The surface this binder covers is mostly helical: a stretch of leucines and other nonpolar side chains, with charged residues among them and a tryptophan on a nearby loop. It belongs to a TetR-like C-terminal domain-containing protein from Streptomyces.

The target sequence is: MIAGGRLPRCRRNGTGIYRRWGNLEALLADVAITRLTTTSPTPDTGSLEGDLRTYAATAARDVAGPDGMAILRLAISLSNSGQPGLEARDAFLAERTRQLQAMLDRARDRGEHPPDVLQVLDLILSPMYIRILFGTGPLTPAYTDELVDRLLCLHTAAGGG

The binder, a 75-residue miniprotein with three helices, starts as: MSEEELLEELEFEKILEELGKLLQKNFDSLEEMLEALKEFAKVVEEYDTPQAKTMRKIAEEVIEKGKKRAAAAAQ

In silico complex, binder last:
């Protein structure tokens, strides 16, 4: 209905039902996640190790590149933009987490024993972001492989592989 | 950090300030939001760094998506 000129307040988030035309924060997050998904799809190599190594290499390329850095800085701006911004950031992060979880679930469906999504985020992505945000070192292939080696070593020792 | 890299970082901080101002605005309509986005994209267009180009592309994609939603709502 357009005759009243007012849109109702909506509490749902991330579904496109928030408002008839959406809000700026949600549209920005949607475009950002679509671009990231297109440029950095989660891999499907047929093995957990292959997926983790490809994921880490792709993530390093993205966070070091202009698209990844611009999108990261956009996500930070959304974090500082009140409740609609926080909701948009959370929806963006939830979708990337879902994509990563789907990769790990494929490994489990193959009979492998994947780490938790949080372990991948903590041990692969977080150190990369620290290096890029603060300029503490490059994201070389040797470094990204070392991050995966550490994760696999810790995970194998804890649960068997 | 080279002088050029420092300048690029300072210029992108200006873009982020304008983005923050945009994100603080309240919009009464999709048309009002789209006009504000076009103004933001024009500001970003003044910068020629790779990150600025990506931010401009993001803004342009949001504008296009908003136009599609406006057209669909008019049906």
């Amino acid at each position: 209905m357009i005759a009243g000129g007012r849109l109702p307040r909506c509490r749902r988030n991330g579904t496109g039902i928030y408002r008839r035309w959406g809000n700026l924060e949600a549209l920005l997050a949607d475009v950002a996640i679509t671009r990231l998904t297109t440029t950095s799809p989660t891999p499907d190599t047929g093995s957990l190790e292959g997926d983790l190594r490809t994921y880490a290499a792709t993530a390093a390329r993205d966070v070091a590149g202009p698209d990844g850095m611009a999108i990261l800085r956009l996500a930070i701006s959304l974090s500082n933009s009140g409740q609609p911004g926080l909701e948009a950031r959370d929806a963006f992060l939830a979708e990337r987490t879902r994509q990563l979880q789907a990769m790990l679930d494929r490994a489990r469906d193959r009979g492998e024993h994947p780490p938790d999504v949080l372990q991948v985020l903590d041990l692969i992505l977080s150190p990369m972001y620290i290096r890029i945000l603060f300029g503490t070192g490059p994201l070389t292939p040797a470094y990204t492989d070392e991050l995966v080696d550490r994760l696999l070593c810790l995970h194998t020792a804890a649960g068997g592989g | 950090m080279s002088e050029e890299e420092l300048l690029e970082e300072l210029e992108f901080e200006k873009i982020l300030e304008e983005l923050g101002k945009l994100l603080q605005k309240n919009f009464d309509s999709l048309e009002e939001m789209l006009e504000a986005l076009k103004e933001f994209a024009k500001v970003v267009e003044e910068y020629d760094t790779p990150q600025a180009k990506t931010m401009r592309k993001i803004a342009e994609e949001v504008i296009e998506k908003g136009k599609k939603r406006a057209a669909a709502a008019a049906q």

All structures and binding effects here are computed, not measured. Each mutant alters the reference, meaning the best binder so far.

Does L19N with S29N make a better or a worse binder? Binder L19, on the first helix, rests against target S77, while loop residue S29 only grazes target W21. The prediction is a much worse binder, with no reliable docked structure. Polar asparagine may be a poor substitute for a packed leucine, though S29N could share the blame.

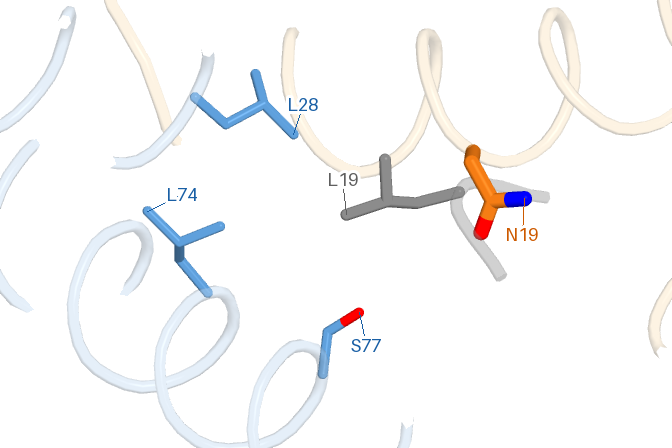
L19N near target L28, L74 and S77, with the old side chain in gray, the new one in orange and target residues in blue. Each close-up shows one of several predicted models, with close polar atoms joined by dashes; the discussion ignores those that don't recur across predictions.

Are K57Y and V62Q tolerated without loss of predicted affinity? On the binder's third helix, K57 brushes target R35, and V62 nestles against target L27, L28 and V31. No, predicted affinity falls sharply, and the binding mode becomes uncertain. Glutamine may be too long and polar for that greasy spot, but the tyrosine's effect cannot be separated.

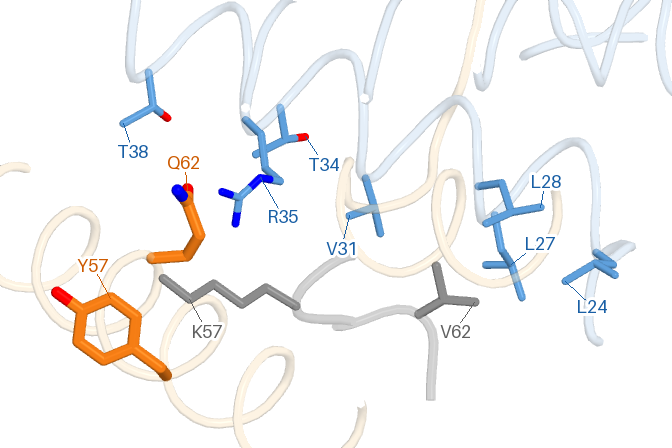
V62Q and K57Y on the reference pose, with target L27, L28, V31 and R35.

Does predicted binding drop with L16I and E61M? Binder L16 lies against target R73, while E61 touches target V31 and forms a salt bridge with R35. No, it climbs, and this becomes the reference. I16 and M61 keep the R73 and V31 contacts, but the R35 bridge goes, as does binder I58's contact there. Target R73 swaps its bridge from binder E9 to E13 and loses a hydrogen bond from Q51. Methionine plausibly suits the nonpolar V31, though either mutation could be responsible.

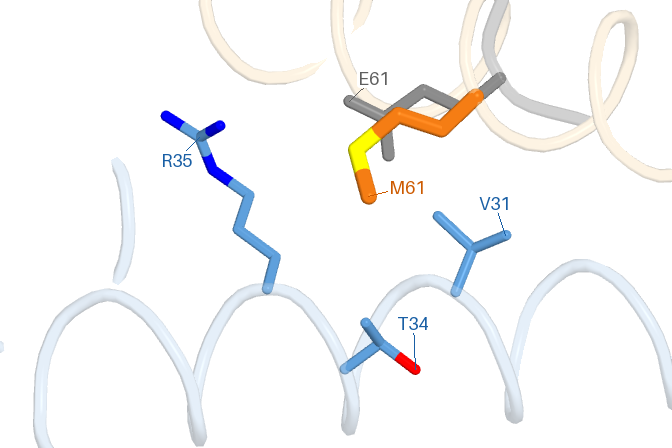
E61M beside target V31, T34 and R35.

Is the binder better or worse with Q51L and K65R? Binder Q51 touches target P66, and K65 lies along target L27 while pairing with D30. It is predicted to be far worse, with no convincing placement on the target. Arginine keeps the charge and leucine could pack against proline, so the old contacts offer no clear explanation.

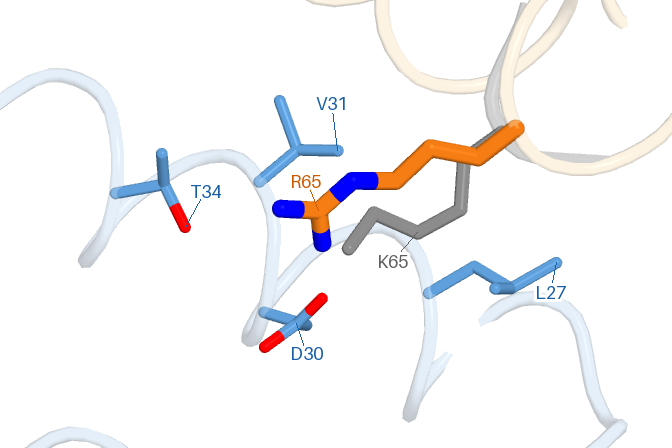
K65R on the reference pose, near target L27, D30 and V31.

Can the binder take S2T and T54A without losing predicted affinity? S2 has no lasting target contact, whereas T54, on the third helix, hydrogen-bonds to target D67 and packs against it and A70. No, the predicted loss is large, and no dependable complex emerges. Removing the hydroxyl that bonds to the aspartate is the likelier cause, although it is not tested alone.

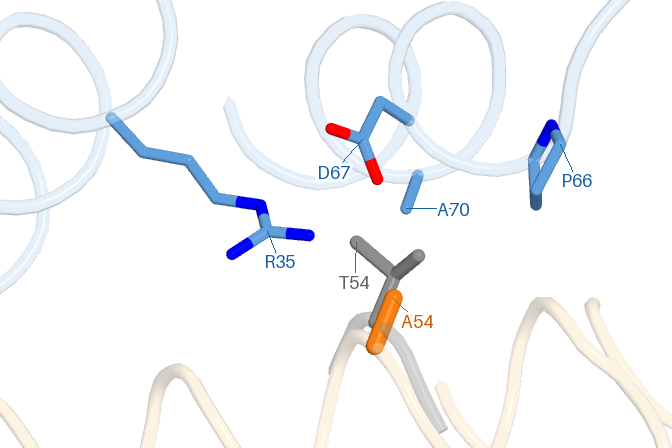
T54A on the reference pose, near target P66, D67 and A70.

Judge V62Y, which replaces the valine against target L27, L28 and V31: does predicted binding drop? Yes, steeply, and the binder finds no settled position. This mutation acts alone, and the natural inference is that an aromatic ring is too bulky to fit between the helices.

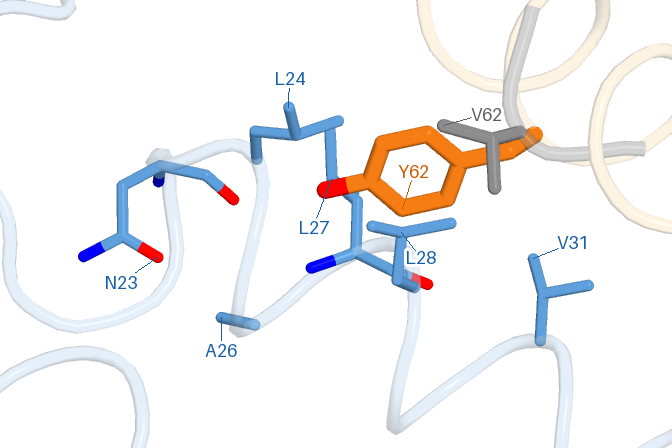
V62Y on the reference pose, among target L24, L27, L28 and V31.

Does R69S make a better or a worse binder? Late in the third helix, R69 hydrogen-bonds to the backbone of target W21 and leans on W21 and L27. Neither: predicted binding stays comparable, and the reference stands. Serine makes no steady target contact, so the arginine's interactions at this edge seem dispensable.

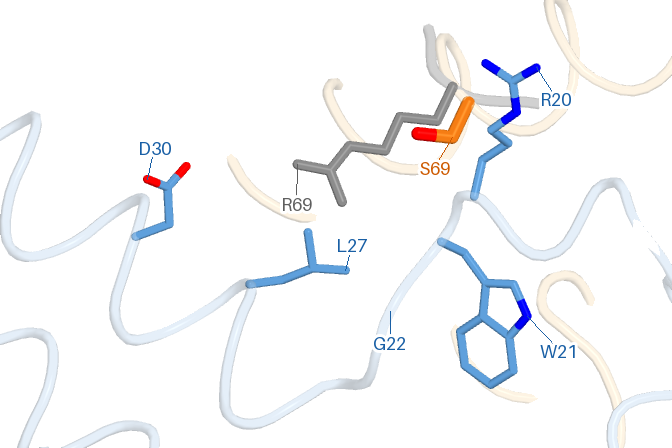
R69S near target W21, L27 and D30.

Is V62A tolerated, given the valine's contacts with target L27, L28 and V31? Yes, predicted affinity even improves, and the mutation is carried forward. Alanine keeps L27 and V31 but lets go of L28. Binder M61 now reaches target R35 and K65 reaches V31, while binder M33 loses target L27 and I58 loses V31. A smaller side chain probably lets the helix settle more comfortably, which fits the results for glutamine and tyrosine.

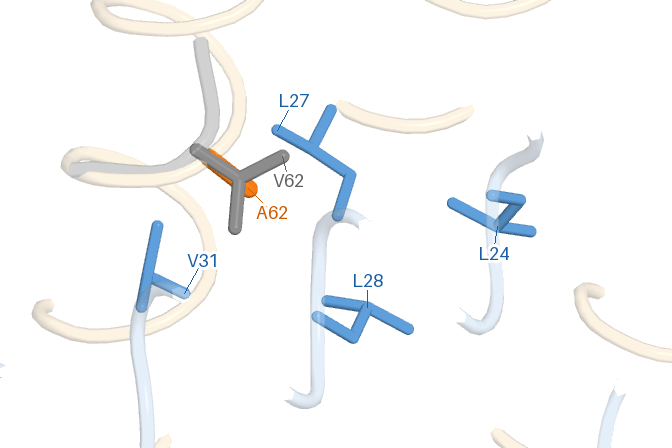
V62A facing target L24, L27, L28 and V31.

Does predicted binding drop with L22F and L30W? Binder L22 packs against target L24, and L30, on the second helix, meets target I17 and W21. Yes, it plunges, leaving no trustworthy pose. Both replacements remain hydrophobic but add bulk, so crowding at either site is plausible.

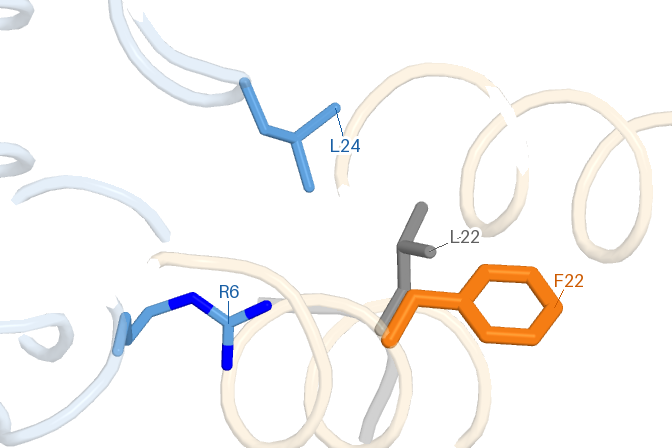
L22F on the reference pose, with target R6 and L24.

Do T54I and M61Y help or hurt? Binder T54 hydrogen-bonds to target D67, and M61 spreads across target V31, T34 and R35. They are predicted to hurt badly, and the docking is unresolved. Isoleucine keeps threonine's branching but lacks its hydroxyl, while a rigid tyrosine may fit less well than flexible methionine. Either could account for the loss.

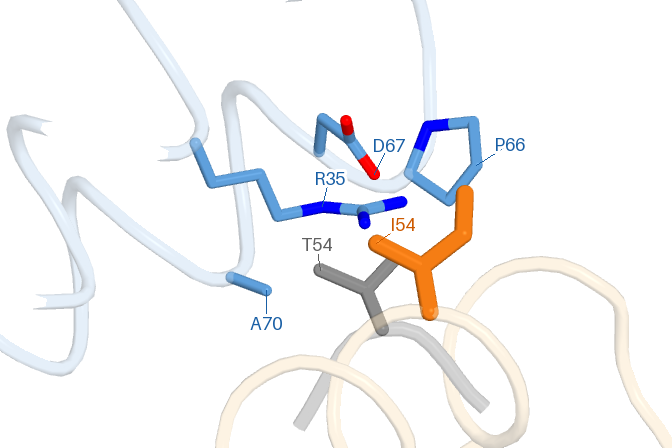
T54I on the reference pose, near target P66, D67 and A70.

Is L19D tolerated, at a leucine that now touches both target L74 and S77? No, predicted affinity collapses, with no credible bound arrangement. Burying a carboxylate beside a leucine is probably costly, and this time there is no second mutation to suspect.

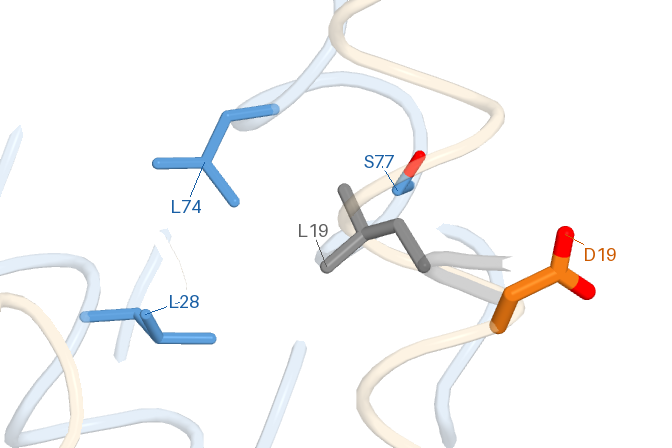
L19D on the reference pose, with target L28, L74 and S77.

Does predicted binding fall with F27A and T54F? The binder's loop residue F27 covers target L24, while T54 meets target D67 and A70. Yes, by a wide margin, and the model cannot place the binder with confidence. One mutation strips away a hydrophobic contact and the other replaces a hydrogen-bonding group with a large ring, so both are suspects.

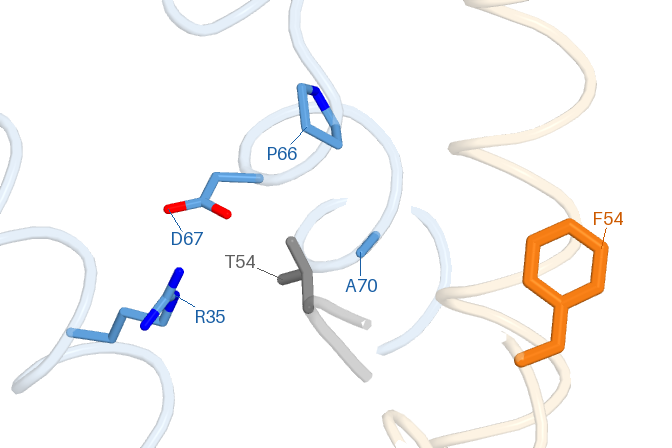
T54F on the reference pose, near target P66, D67 and A70.

Do K57E and R69M make a better or a worse binder? Binder K57 now lies against target R35, and R69 packs on target W21, bonds to its backbone and pairs with D30. The prediction is a better binder, which becomes the reference. E57 forms a salt bridge with R35, and binder I58 regains contact there. M69 keeps only the W21 packing. Turning like charges into opposite ones is an appealing explanation, but methionine against tryptophan may also contribute.

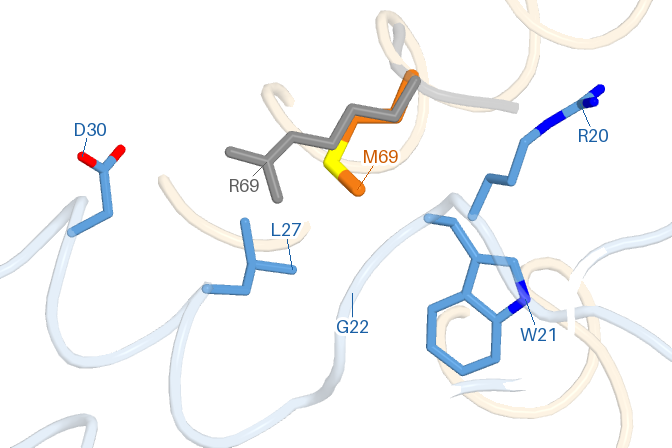
R69M near target W21, L27 and D30.

Are E13D and A73L tolerated? Binder E13 forms a salt bridge with target R73, while binder A73 has no steady partner. Yes, predicted affinity is about unchanged, and neither is kept. Aspartate preserves the bridge, and the leucine finds no lasting contact.

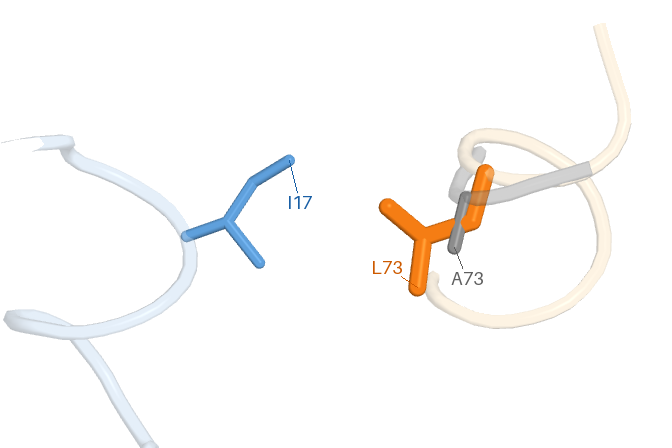
A73L with target I17.

Does predicted binding drop with E13D alone, shortening the acid that pairs with target R73? No, it holds steady, and the reference stays. The bridge persists, suggesting that either acid can reach and that A73L added little.

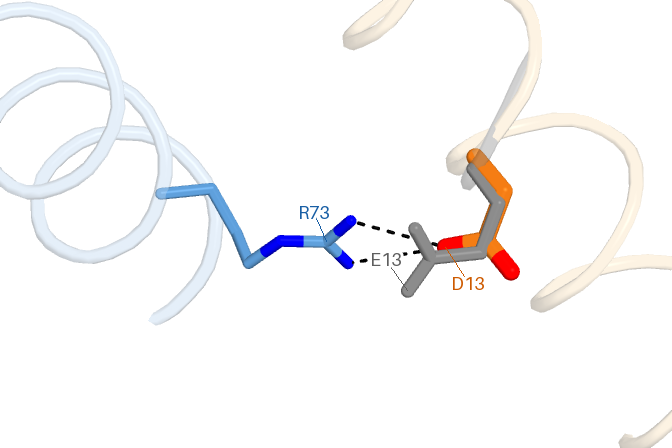
E13D beside target R73.

Is the binder better or worse with E13F and L19Y? E13 pairs with target R73, and L19 touches target L74 and S77. It is predicted to be much worse. F13 makes no steady contact, and Y19 keeps L74 but loses S77. Binder F12 also leaves target A70, and M33 leaves W21. The missing bridge, an oversized tyrosine or both could be the cause.

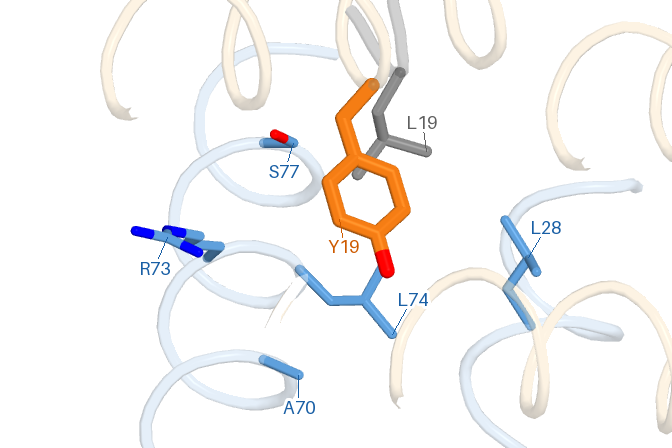
L19Y among target A70, R73, L74 and S77.

Are E13R and F27G tolerated, replacing the partner of target R73 and the ring over target L24? No, predicted affinity is far lower. Neither new residue holds a target contact, and binder K65 loses target V31. Binder E9 and Q51 pick up target R73, and L23 reaches S81, without making up the difference. Charge repulsion and lost hydrophobic cover are both plausible reasons.

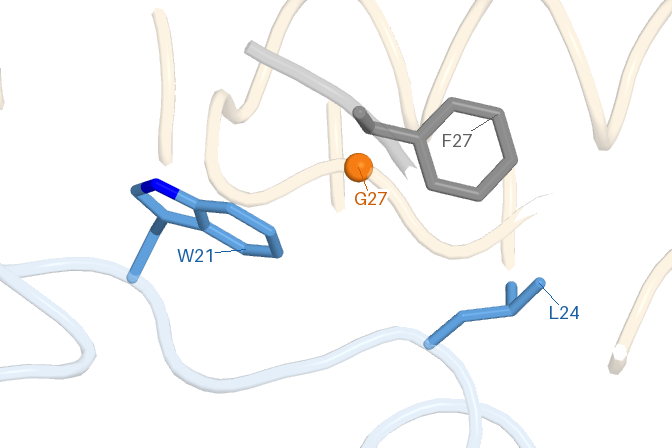
F27G near target W21 and L24.

Does predicted binding drop with D28Q and I58Q? Binder D28 sits in a loop without a steady target contact, and I58 packs against target R35. Yes, heavily, and no clear pose remains. Glutamine may spoil the isoleucine's nonpolar packing, though an effect on the loop cannot be excluded.

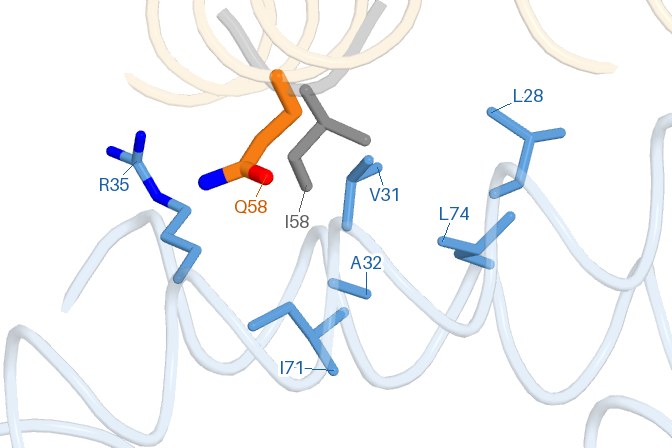
I58Q on the reference pose, with target V31, R35, I71 and L74.

Do E13D and M61E make a better or a worse binder? E13 pairs with target R73, and M61 covers target V31, T34 and R35. The prediction is a worse one, so the reference stands. D13 keeps its bridge, and E61 touches V31 and bridges to R35 but gives up T34. Binder A62 and K65 lose target V31, while I58 gains it and L23 gains target S81. Since E13D alone is neutral, M61E is the likely cause: methionine's packing seems worth more here than another salt bridge.

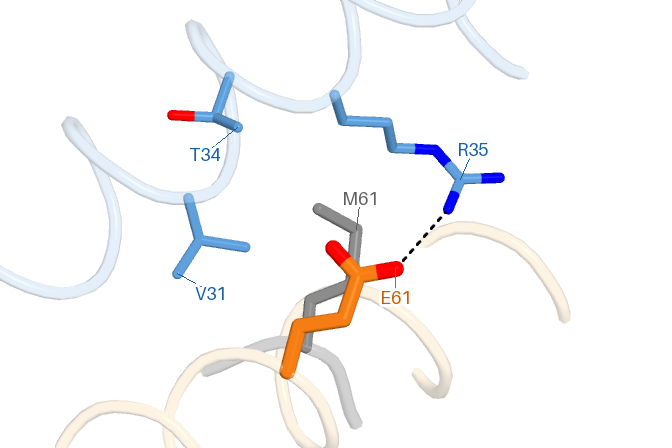
M61E beside target V31, T34 and R35.

The best design overall carries L16I, K57E, E61M, V62A and R69M. It is predicted to bind far better than the starting design, with a confidently modelled interface.

Its sequence is: MSEEELLEELEFEKIIEELGKLLQKNFDSLEEMLEALKEFAKVVEEYDTPQAKTMREIAEMAIEKGKKMAAAAAQ

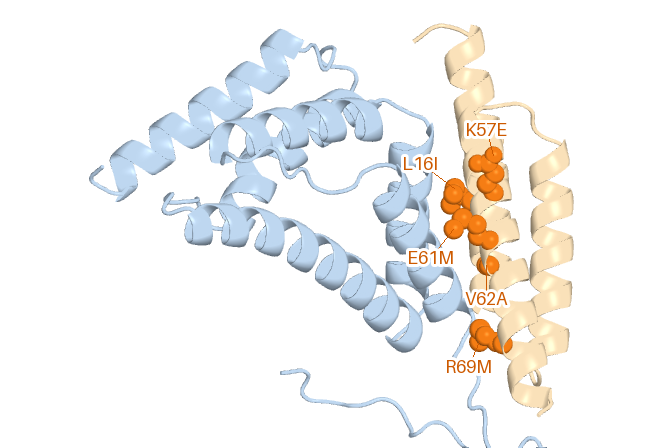
The final complex, with the target in pale blue, the binder in pale orange and side chains that differ from the start as orange spheres.

For this target, the predictions favor closely fitted nonpolar side chains. The clearest cases are binder position 62, where a small alanine suits target L27 and V31, and position 19, where leucine against target L74 and S77 fares better than every mutant carrying a polar, charged or aromatic substitute. Flexible methionine is preferred at 61. Binder L22, L23, F27, M33 and L37 surround target L24, L30 meets target W21, and I58 rests on target R35, although none of these is tested alone.

Among the polar contacts, the predictions favor an acid at binder 13 for target R73, glutamate at 57 for target R35, and keeping T54 for target D67 and K65 for target D30, with the caveat that the evidence for these preferences comes largely from paired mutations. Binder positions 69 and 73 appear forgiving. The changes to avoid are bulk at 62, charge at 19 or 61 and, more tentatively, larger rings at 22 or 30 and loss of the ring at 27 or the hydroxyl at 54.